A binder for this site on a DUF779 domain-containing protein from Betaproteobacteria has to cover a chemically mixed surface: aromatic rings on a helix, a strand that carries both hydrophobic and charged side chains, and a loop rich in glycine and cysteine. The problem is to bury the nonpolar parts without stranding the polar ones.

Target sequence: MEKTFTRIDTTEAADTLIDSLKEKYGEIIFHQSGGCCDGSAPMCYPKGEFYLGGSDVEVGITHGIHFYMGASQFSYWEHTHLTLDAIPGNGGQFSLENGTGMRFIIRSRLYSDEEWAYLSQHPAKHCE

Starting design, an 87-residue helical minibinder: HEEEEEEERRTRERIKAISRIHLIQVEEEVEETGNEELIEKIQKALREIREKFAEGEEEEEYNVVLTEVLSLHFMVHQAIKKKRRRQ

A model of the two together, with the target as the first chain:
Amino acid sequence: MEKTFTRIDTTEAADTLIDSLKEKYGEIIFHQSGGCCDGSAPMCYPKGEFYLGGSDVEVGITHGIHFYMGASQFSYWEHTHLTLDAIPGNGGQFSLENGTGMRFIIRSRLYSDEEWAYLSQHPAKHCE
Amino acid sequence: HEEEEEEERRTRERIKAISRIHLIQVEEEVEETGNEELIEKIQKALREIREKFAEGEEEEEYNVVLTEVLSLHFMVHQAIKKKRRRQ
């Protein structure tokens, strides 16, 4: 059995927030914003209400939700594993969790050599 | 246990090396953003990241440093691209 690795995972706190948002809004997606000075934030949108173009990459699917990022931004994170977490706070403007008392954030770490050996042979797919 | 500690030390050093490269590049690029208020904010962020880098001990602390410098570097690059398009 071959071992596989992911580019993105979620914490239990994020799973809980995702489930509540899916119950309220139906299908949802994530898109990592570019941000300014304070870094970027994961943004949660209803599926179909956010345009994805050829400059977007699907980082992965976690907890049943597609997570996207712009290709130029992805190049900065390409060697890092991302973890979507939820903490107390307010979400970004127009992000679905805004007003719930919780917000999504991204945590990162470098891939291990084993992870990178696998992932470099399974590149992330560009959106069309 | 000794192999695990060596791998952890090697990972920390790799994170630090990558972070250092991005810090240097942001420092070289920041003035090209062309806005004095933005430059000051970026330099403040750089100082804060450098303090965390200098005071860090564990891998998790360096993961935070790496996350912050990658985010900052991408934003600086975007600001430069927007300025060049307007010129």

All structures and binding effects here are computed rather than measured, so they may be mistaken. Every swap is in the binder, and the starting design is the first running best.

Predicted affinity for the target after Ile15Ser, Lys41Arg, Thr67Ile and Gln78Pro: sharply reduced. The candidate has no reliable bound model. Isoleucine cannot keep the hydrogen bond from binder Thr67 to target Ser108, and proline may disrupt helix 3, but neither effect is isolated.

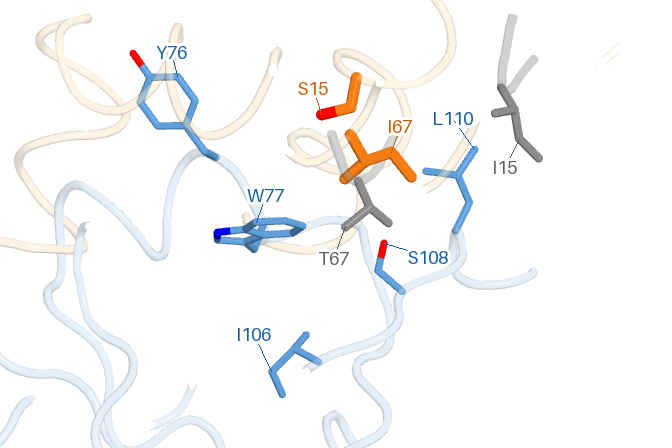
Thr67Ile and Ile15Ser overlaid on the earlier pose near target Trp77, Ser108 and Leu110, with old side chains gray, new ones orange and target residues blue. Dashes in these pictures mark polar contacts in a single prediction; only those that persist from model to model count as bonds in the text.

If Ile15Thr is tested, it should come out far ahead of the running best. In helix 1, isoleucine rests against target Leu110; threonine instead hydrogen-bonds to that residue's backbone and lies against target Arg109. A smaller side chain with a hydroxyl plausibly suits the exposed strand backbone, although neighboring contacts shift too. This becomes the running best.

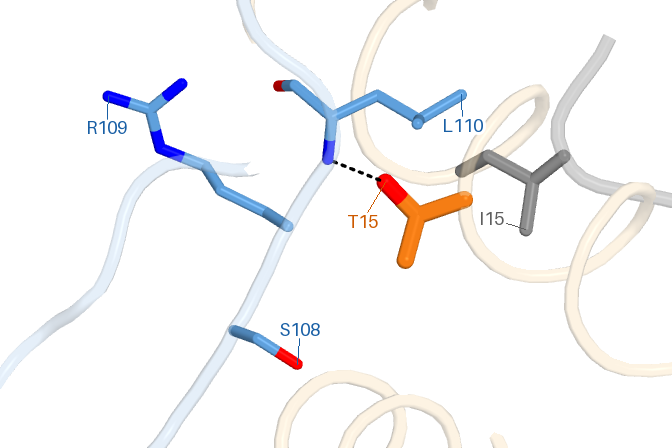
Ile15Thr beside target Ser108, Arg109 and Leu110.

Here's what Thr15Gln, Tyr62Trp and Asn63Leu are predicted to do to this binder: they lower affinity greatly. No convincing complex emerges. Binder Thr15 and Asn63 both hydrogen-bond to the target strand, and leucine cannot reproduce the side-chain bond from Asn63 to target Arg107, which may contribute.

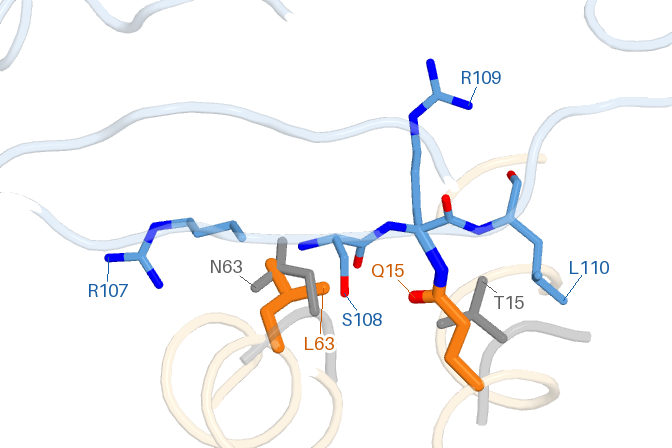
Asn63Leu and Thr15Gln along target Arg107 to Leu110.

With Thr11Arg, Val64Glu and Lys83Arg, the modelled association with the target seems to improve. Binder positions 11 and 64 give up contacts with target Arg109 and Arg107, respectively, and position 83 remains free. Binder Thr15 loses its hydrogen bond, while Asn63 and Leu66 regain contact with target Arg109 and Leu110. The contacts offer no clear explanation, but all three swaps carry forward.

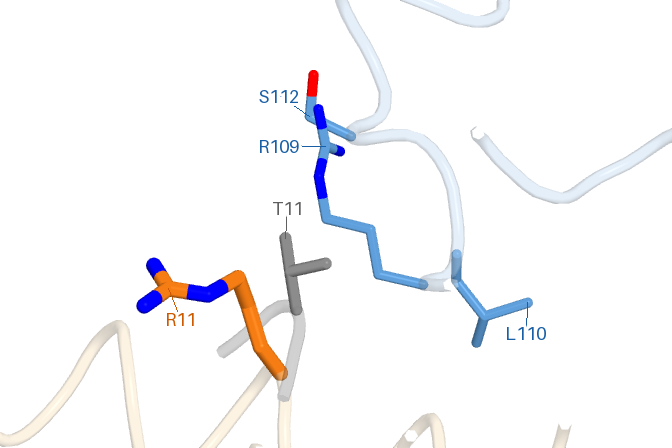
Thr11Arg near target Arg109, Leu110 and Ser112.

Predicted affinity after Arg14Met, Asn63Glu, Leu70Met and Phe74Leu: sharply reduced. The binding geometry becomes uncertain. Methionine cannot form the salt bridge between binder Arg14 and target Asp113, and the swaps at 70 and 74 reshape the side chains facing the target's aromatics, so several causes are possible.

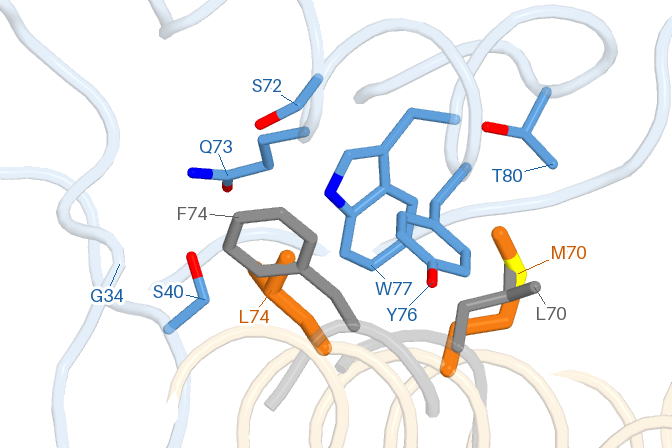
Phe74Leu and Leu70Met near target Gln73, Tyr76 and Trp77.

If Phe74Met is tested alone, it should fall far behind the running best. The phenyl ring on helix 3 fits against target Gly34, Ser72, Gln73 and Tyr76. Methionine keeps the last two and reaches target Ser40, but loses Gly34 and Ser72. A broad, rigid ring apparently fills this space better than a flexible chain.

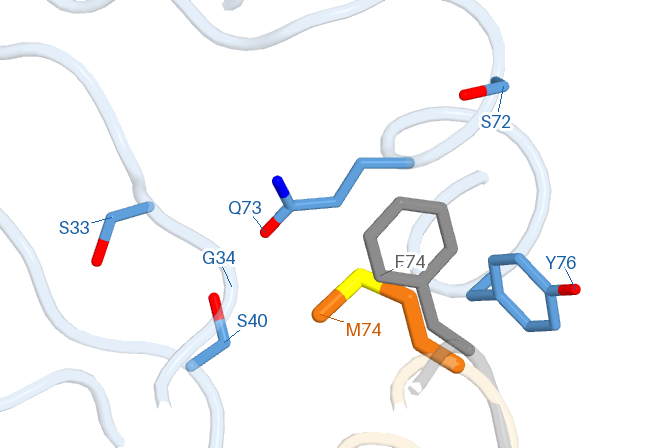
Phe74Met among target Gly34, Ser40, Ser72, Gln73 and Tyr76.

Here's what Ala45Gly, Ser71Ala and Met75Ala are expected to do: they leave affinity about unchanged. Binder position 71 loses its hydrogen bond to the backbone of target Ser40 but still meets target Trp77. Ala75 still reaches target Cys36, and position 45 makes no lasting contact. Small methyl groups appear sufficient at 71 and 75, though the candidate is not kept.

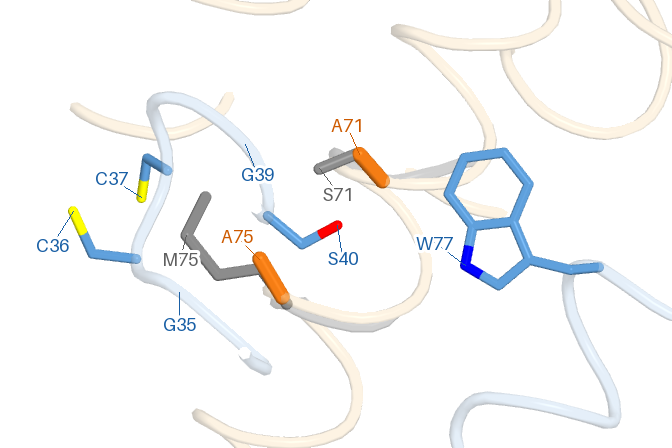
Ser71Ala and Met75Ala near target Cys36, Ser40 and Trp77.

With His77Tyr, the predicted association seems to hold. Either ring lies against target Tyr76, so the larger one may add little. The running best stays.

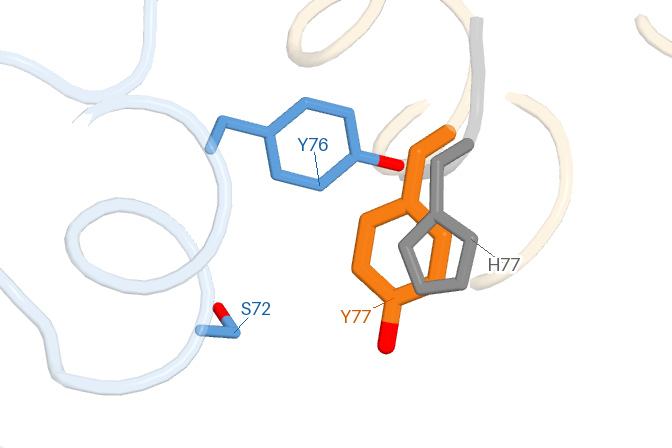
His77Tyr beside target Ser72 and Tyr76.

Predicted affinity after Gln78Phe: essentially unchanged. Glutamine only grazes target Ser72, and phenylalanine finds no consistent partner, suggesting that this position lies outside the useful interface. The swap is dropped.

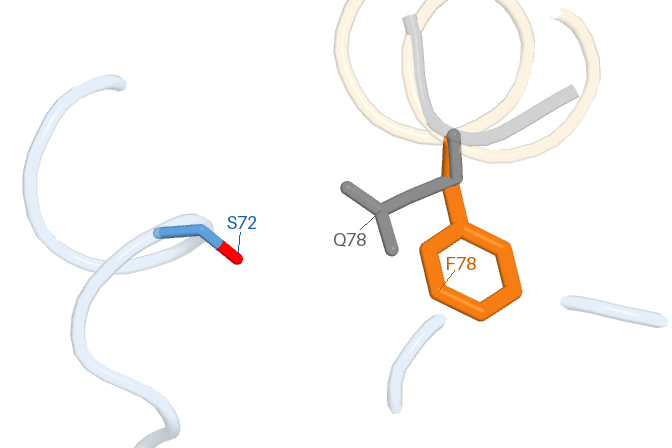
Gln78Phe near target Ser72.

If Arg14Ser, Thr15Asn, Ile18Met and Asn63Leu are tested, they should come out far behind the running best. The model cannot settle on a placement. Binder Arg14 covers target Leu110, bonds to the backbone of target Tyr111 and pairs with target Asp113. Serine is too short to do all this, one plausible cause among four swaps.

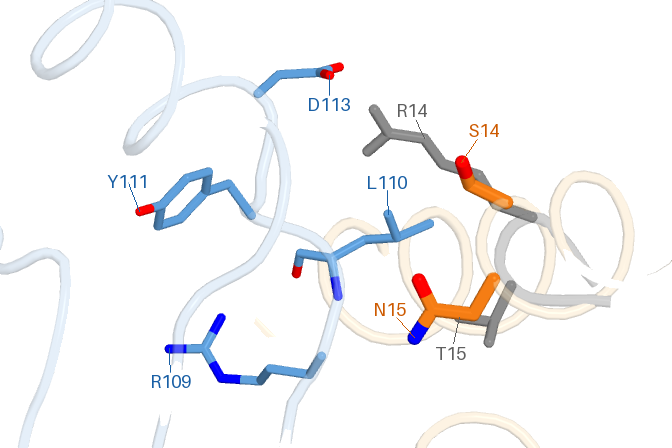
Arg14Ser and Thr15Asn overlaid on the earlier pose near target Leu110, Tyr111 and Asp113.

Here's what Ile18Val, Glu36Pro, Glu51Arg and Met75Ala do in the prediction: they raise affinity. Binder position 18 still brushes target Leu110, position 75 still meets target Cys36, and 36 and 51 stay off the interface. The gain might come from the binder's own fold or charge, since these contacts do not explain it. All four enter the running best.

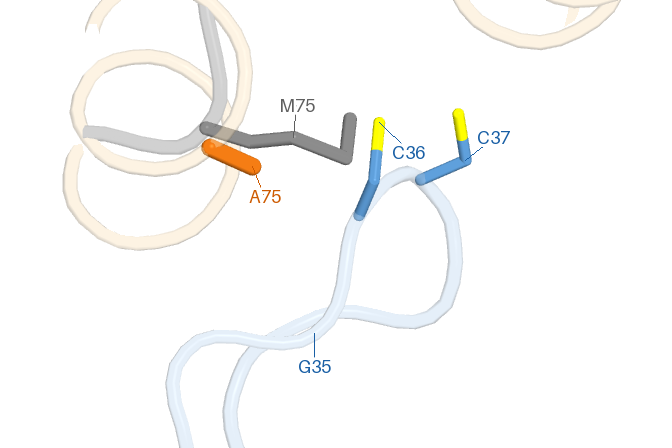
Met75Ala beside target Gly35, Cys36 and Cys37.

With Asn63Gln, Thr67Tyr, Ser71His and His73Ile, the modelled association seems to deteriorate severely. No dependable complex is found. Binder Thr67 and Ser71 sit against target Trp77 and hydrogen-bond to target Ser108 and Ser40, respectively. Rings in place of these small side chains may crowd the interface.

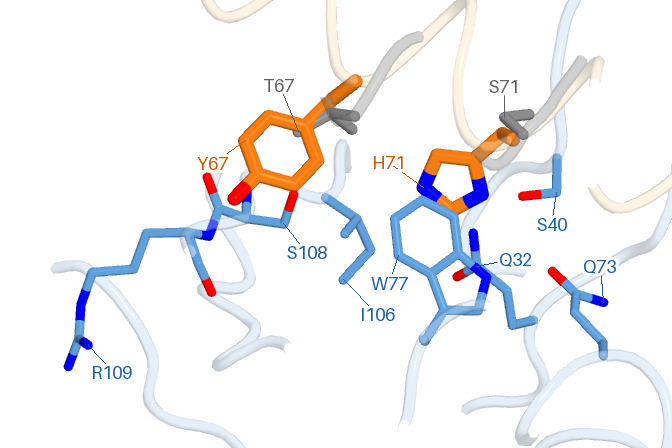
Ser71His and Thr67Tyr overlaid on the earlier pose near target Ser40, Trp77 and Ser108.

Predicted affinity after Glu2Ser, Leu23Met, Ser71Ala and His77Tyr: improved. Binder Ala71 keeps target Trp77 while giving up the bond to target Ser40, and binder Tyr77 keeps target Tyr76. Positions 2 and 23 have no regular target partner. Both interface swaps appeared in earlier level candidates, so the source of the gain is unclear. All four carry forward.

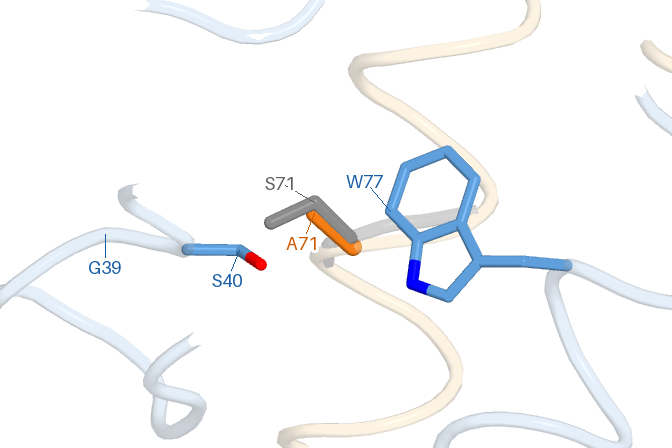
Ser71Ala near target Gly39, Ser40 and Trp77.

If Lys52Gln is tested, it should come out far behind the running best. This helix 2 lysine makes no sustained target contact, yet the candidate cannot be placed with confidence. The interface does not account for that.

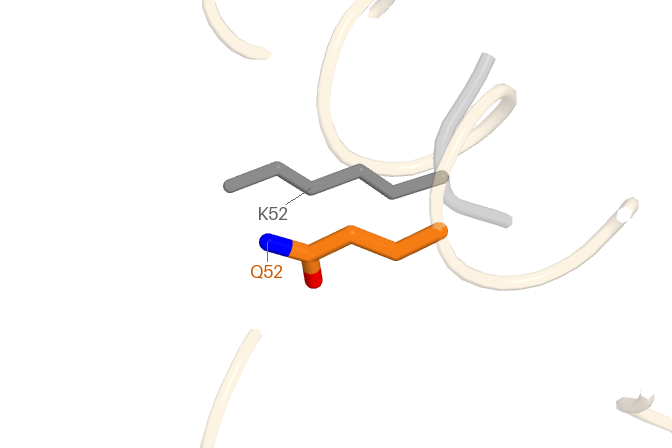
Lys52Gln overlaid on the earlier pose, with no target residue close enough to draw.

Here's what Leu38Met, Lys41Tyr, Leu66Tyr and Phe74Ala are predicted to do: they lower affinity greatly. Binder Met38 stays on target Cys36, and the new tyrosines add hydrogen bonds, from 41 to the backbone of target Cys37 and from 66 to target Thr80. Ala74, however, retains only target Tyr76 of the ring's partners. Given the Phe74Met result, the missing ring probably outweighs the additions.

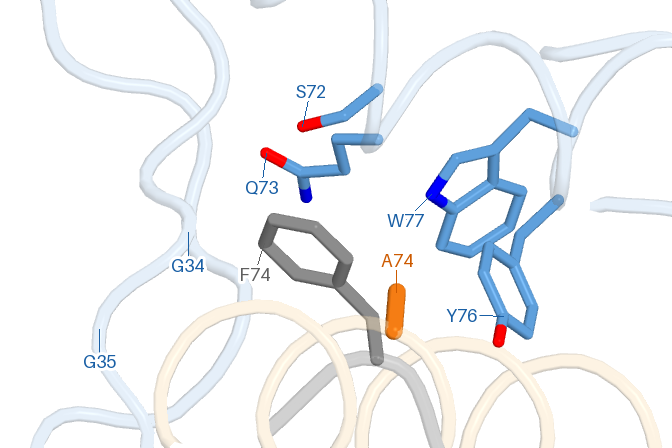
Phe74Ala among target Gly34, Ser72, Gln73 and Tyr76.

With Val18Pro, Asn63Asp, Leu70Phe and Phe74His, the computed association seems to deteriorate badly. The bound arrangement is unresolved. Proline may distort helix 1, phenylalanine adds bulk against target Trp77, and histidine puts a smaller, polar ring at binder position 74. Any of these could contribute.

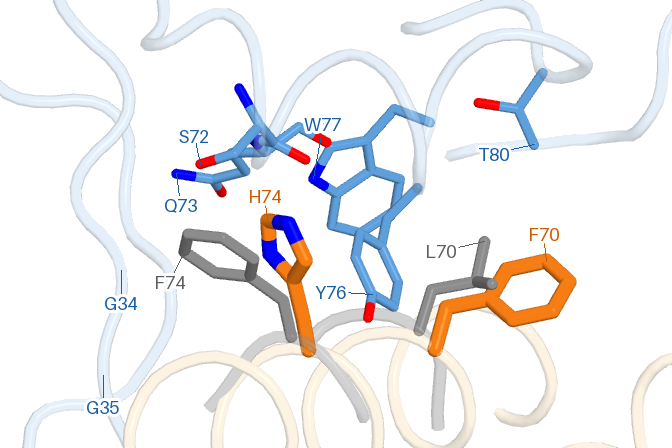
Phe74His and Leu70Phe overlaid on the earlier pose near target Gln73, Tyr76 and Trp77.

Predicted affinity after Ile42Val, Lys52Gln and Arg83Trp: about unchanged. Binder positions 42 and 38 both lose touch with target Cys36 at little apparent cost, while 52 and 83 remain free. Lys52Gln is tolerated here, so its earlier result may reflect context or an unstable prediction. The running best stays.

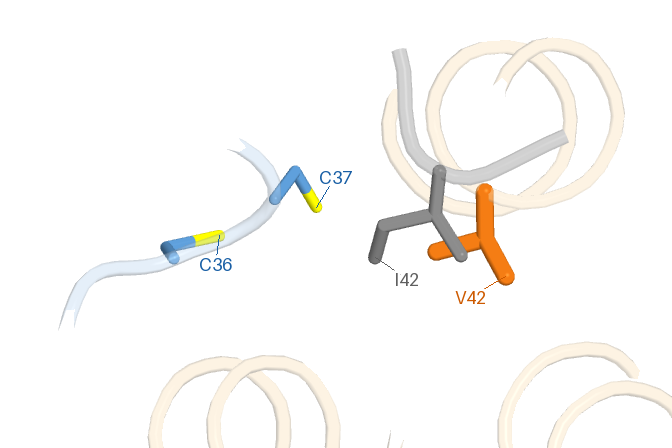
Ile42Val near target Cys36 and Cys37.

If Lys41Asn, Leu70Lys, Tyr77Thr and Gln78Glu are tested, they should fall far behind the running best. Binder Lys70 and Thr77 both hydrogen-bond to target Tyr76, but Ala71 loses target Trp77, Asn41 only skims target Cys37, and Glu78 stays peripheral. Replacing leucine with a charge beside target Trp77, and removing the ring at binder position 77, may cost more than the bonds return.

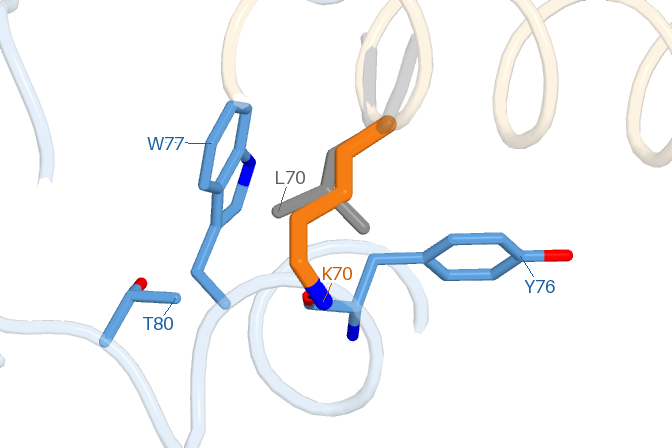
Leu70Lys near target Tyr76, Trp77 and Thr80.

Here's what Leu66Lys, Ala71Arg and Ala75Ser are expected to do: they lower affinity greatly. No trustworthy docking results. The original binder side chains make nonpolar contacts with target Leu110, Trp77 and the Gly35–Cys36 loop, respectively. Polar replacements, two of them long and charged, are probably hard to bury there.

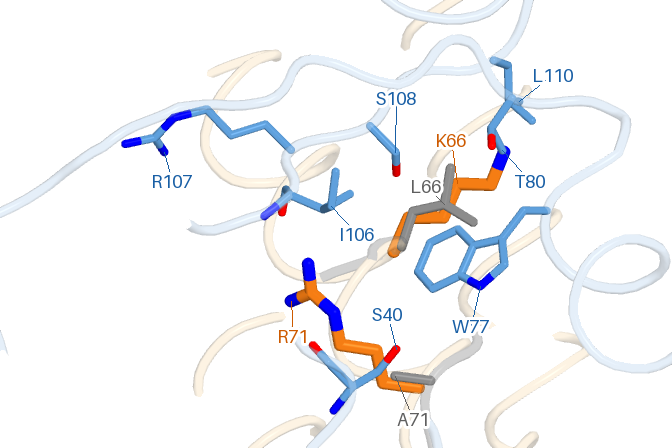
Ala71Arg and Leu66Lys overlaid on the earlier pose near target Trp77 and Leu110.

The overall best is the candidate that adds Glu2Ser, Leu23Met, Ser71Ala and His77Tyr. It also carries Thr11Arg, Ile15Thr, Ile18Val, Glu36Pro, Glu51Arg, Val64Glu, Met75Ala and Lys83Arg. Its interface is confidently modelled, and it is predicted to bind far better than the start.

Final sequence: HSEEEEEERRRRERTKAVSRIHMIQVEEEVEETGNPELIEKIQKALREIRRKFAEGEEEEEYNEVLTEVLALHFAVYQAIKKRRRRQ

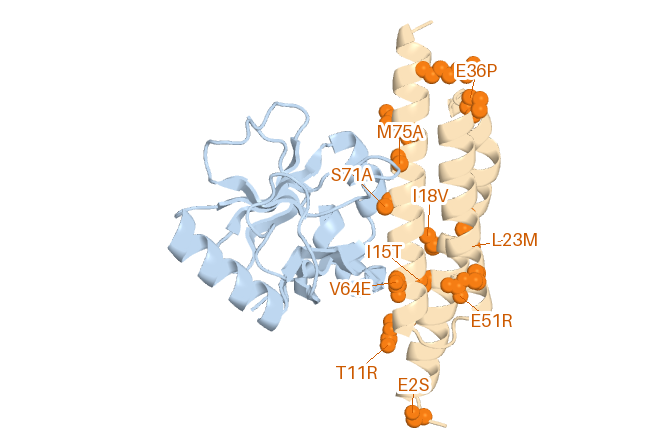
The final complex, with the target pale blue, the binder pale orange and side chains that differ from the start as orange spheres.

The predictions favor a binder whose helix 3 covers target Tyr76 and Trp77 with closely fitted side chains. The clearest preference is phenylalanine at binder position 74. Around it, the best design has leucine at 70, rings at 73 and 77, alanines at 71 and 75, and Thr67 hydrogen-bonded to target Ser108. Along the target strand, binder Leu66 and Val18 cover Leu110, Asn63 meets Arg109, and Arg14 reaches Asp113 just beyond. These choices rest mostly on contacts and grouped swaps. Threonine is favored over isoleucine at binder position 15, although its hydrogen bond does not persist. The helix 2 contacts with target Cys36 look more forgiving.

The predictions argue against replacing binder Phe74 and, less directly, against losing Arg14 or Asn63, crowding 67 or 71, burying charge at 66, 70 or 71, and placing proline within the contact helices. Extra hydrogen bonds do not appear to make up for lost nonpolar packing on this target.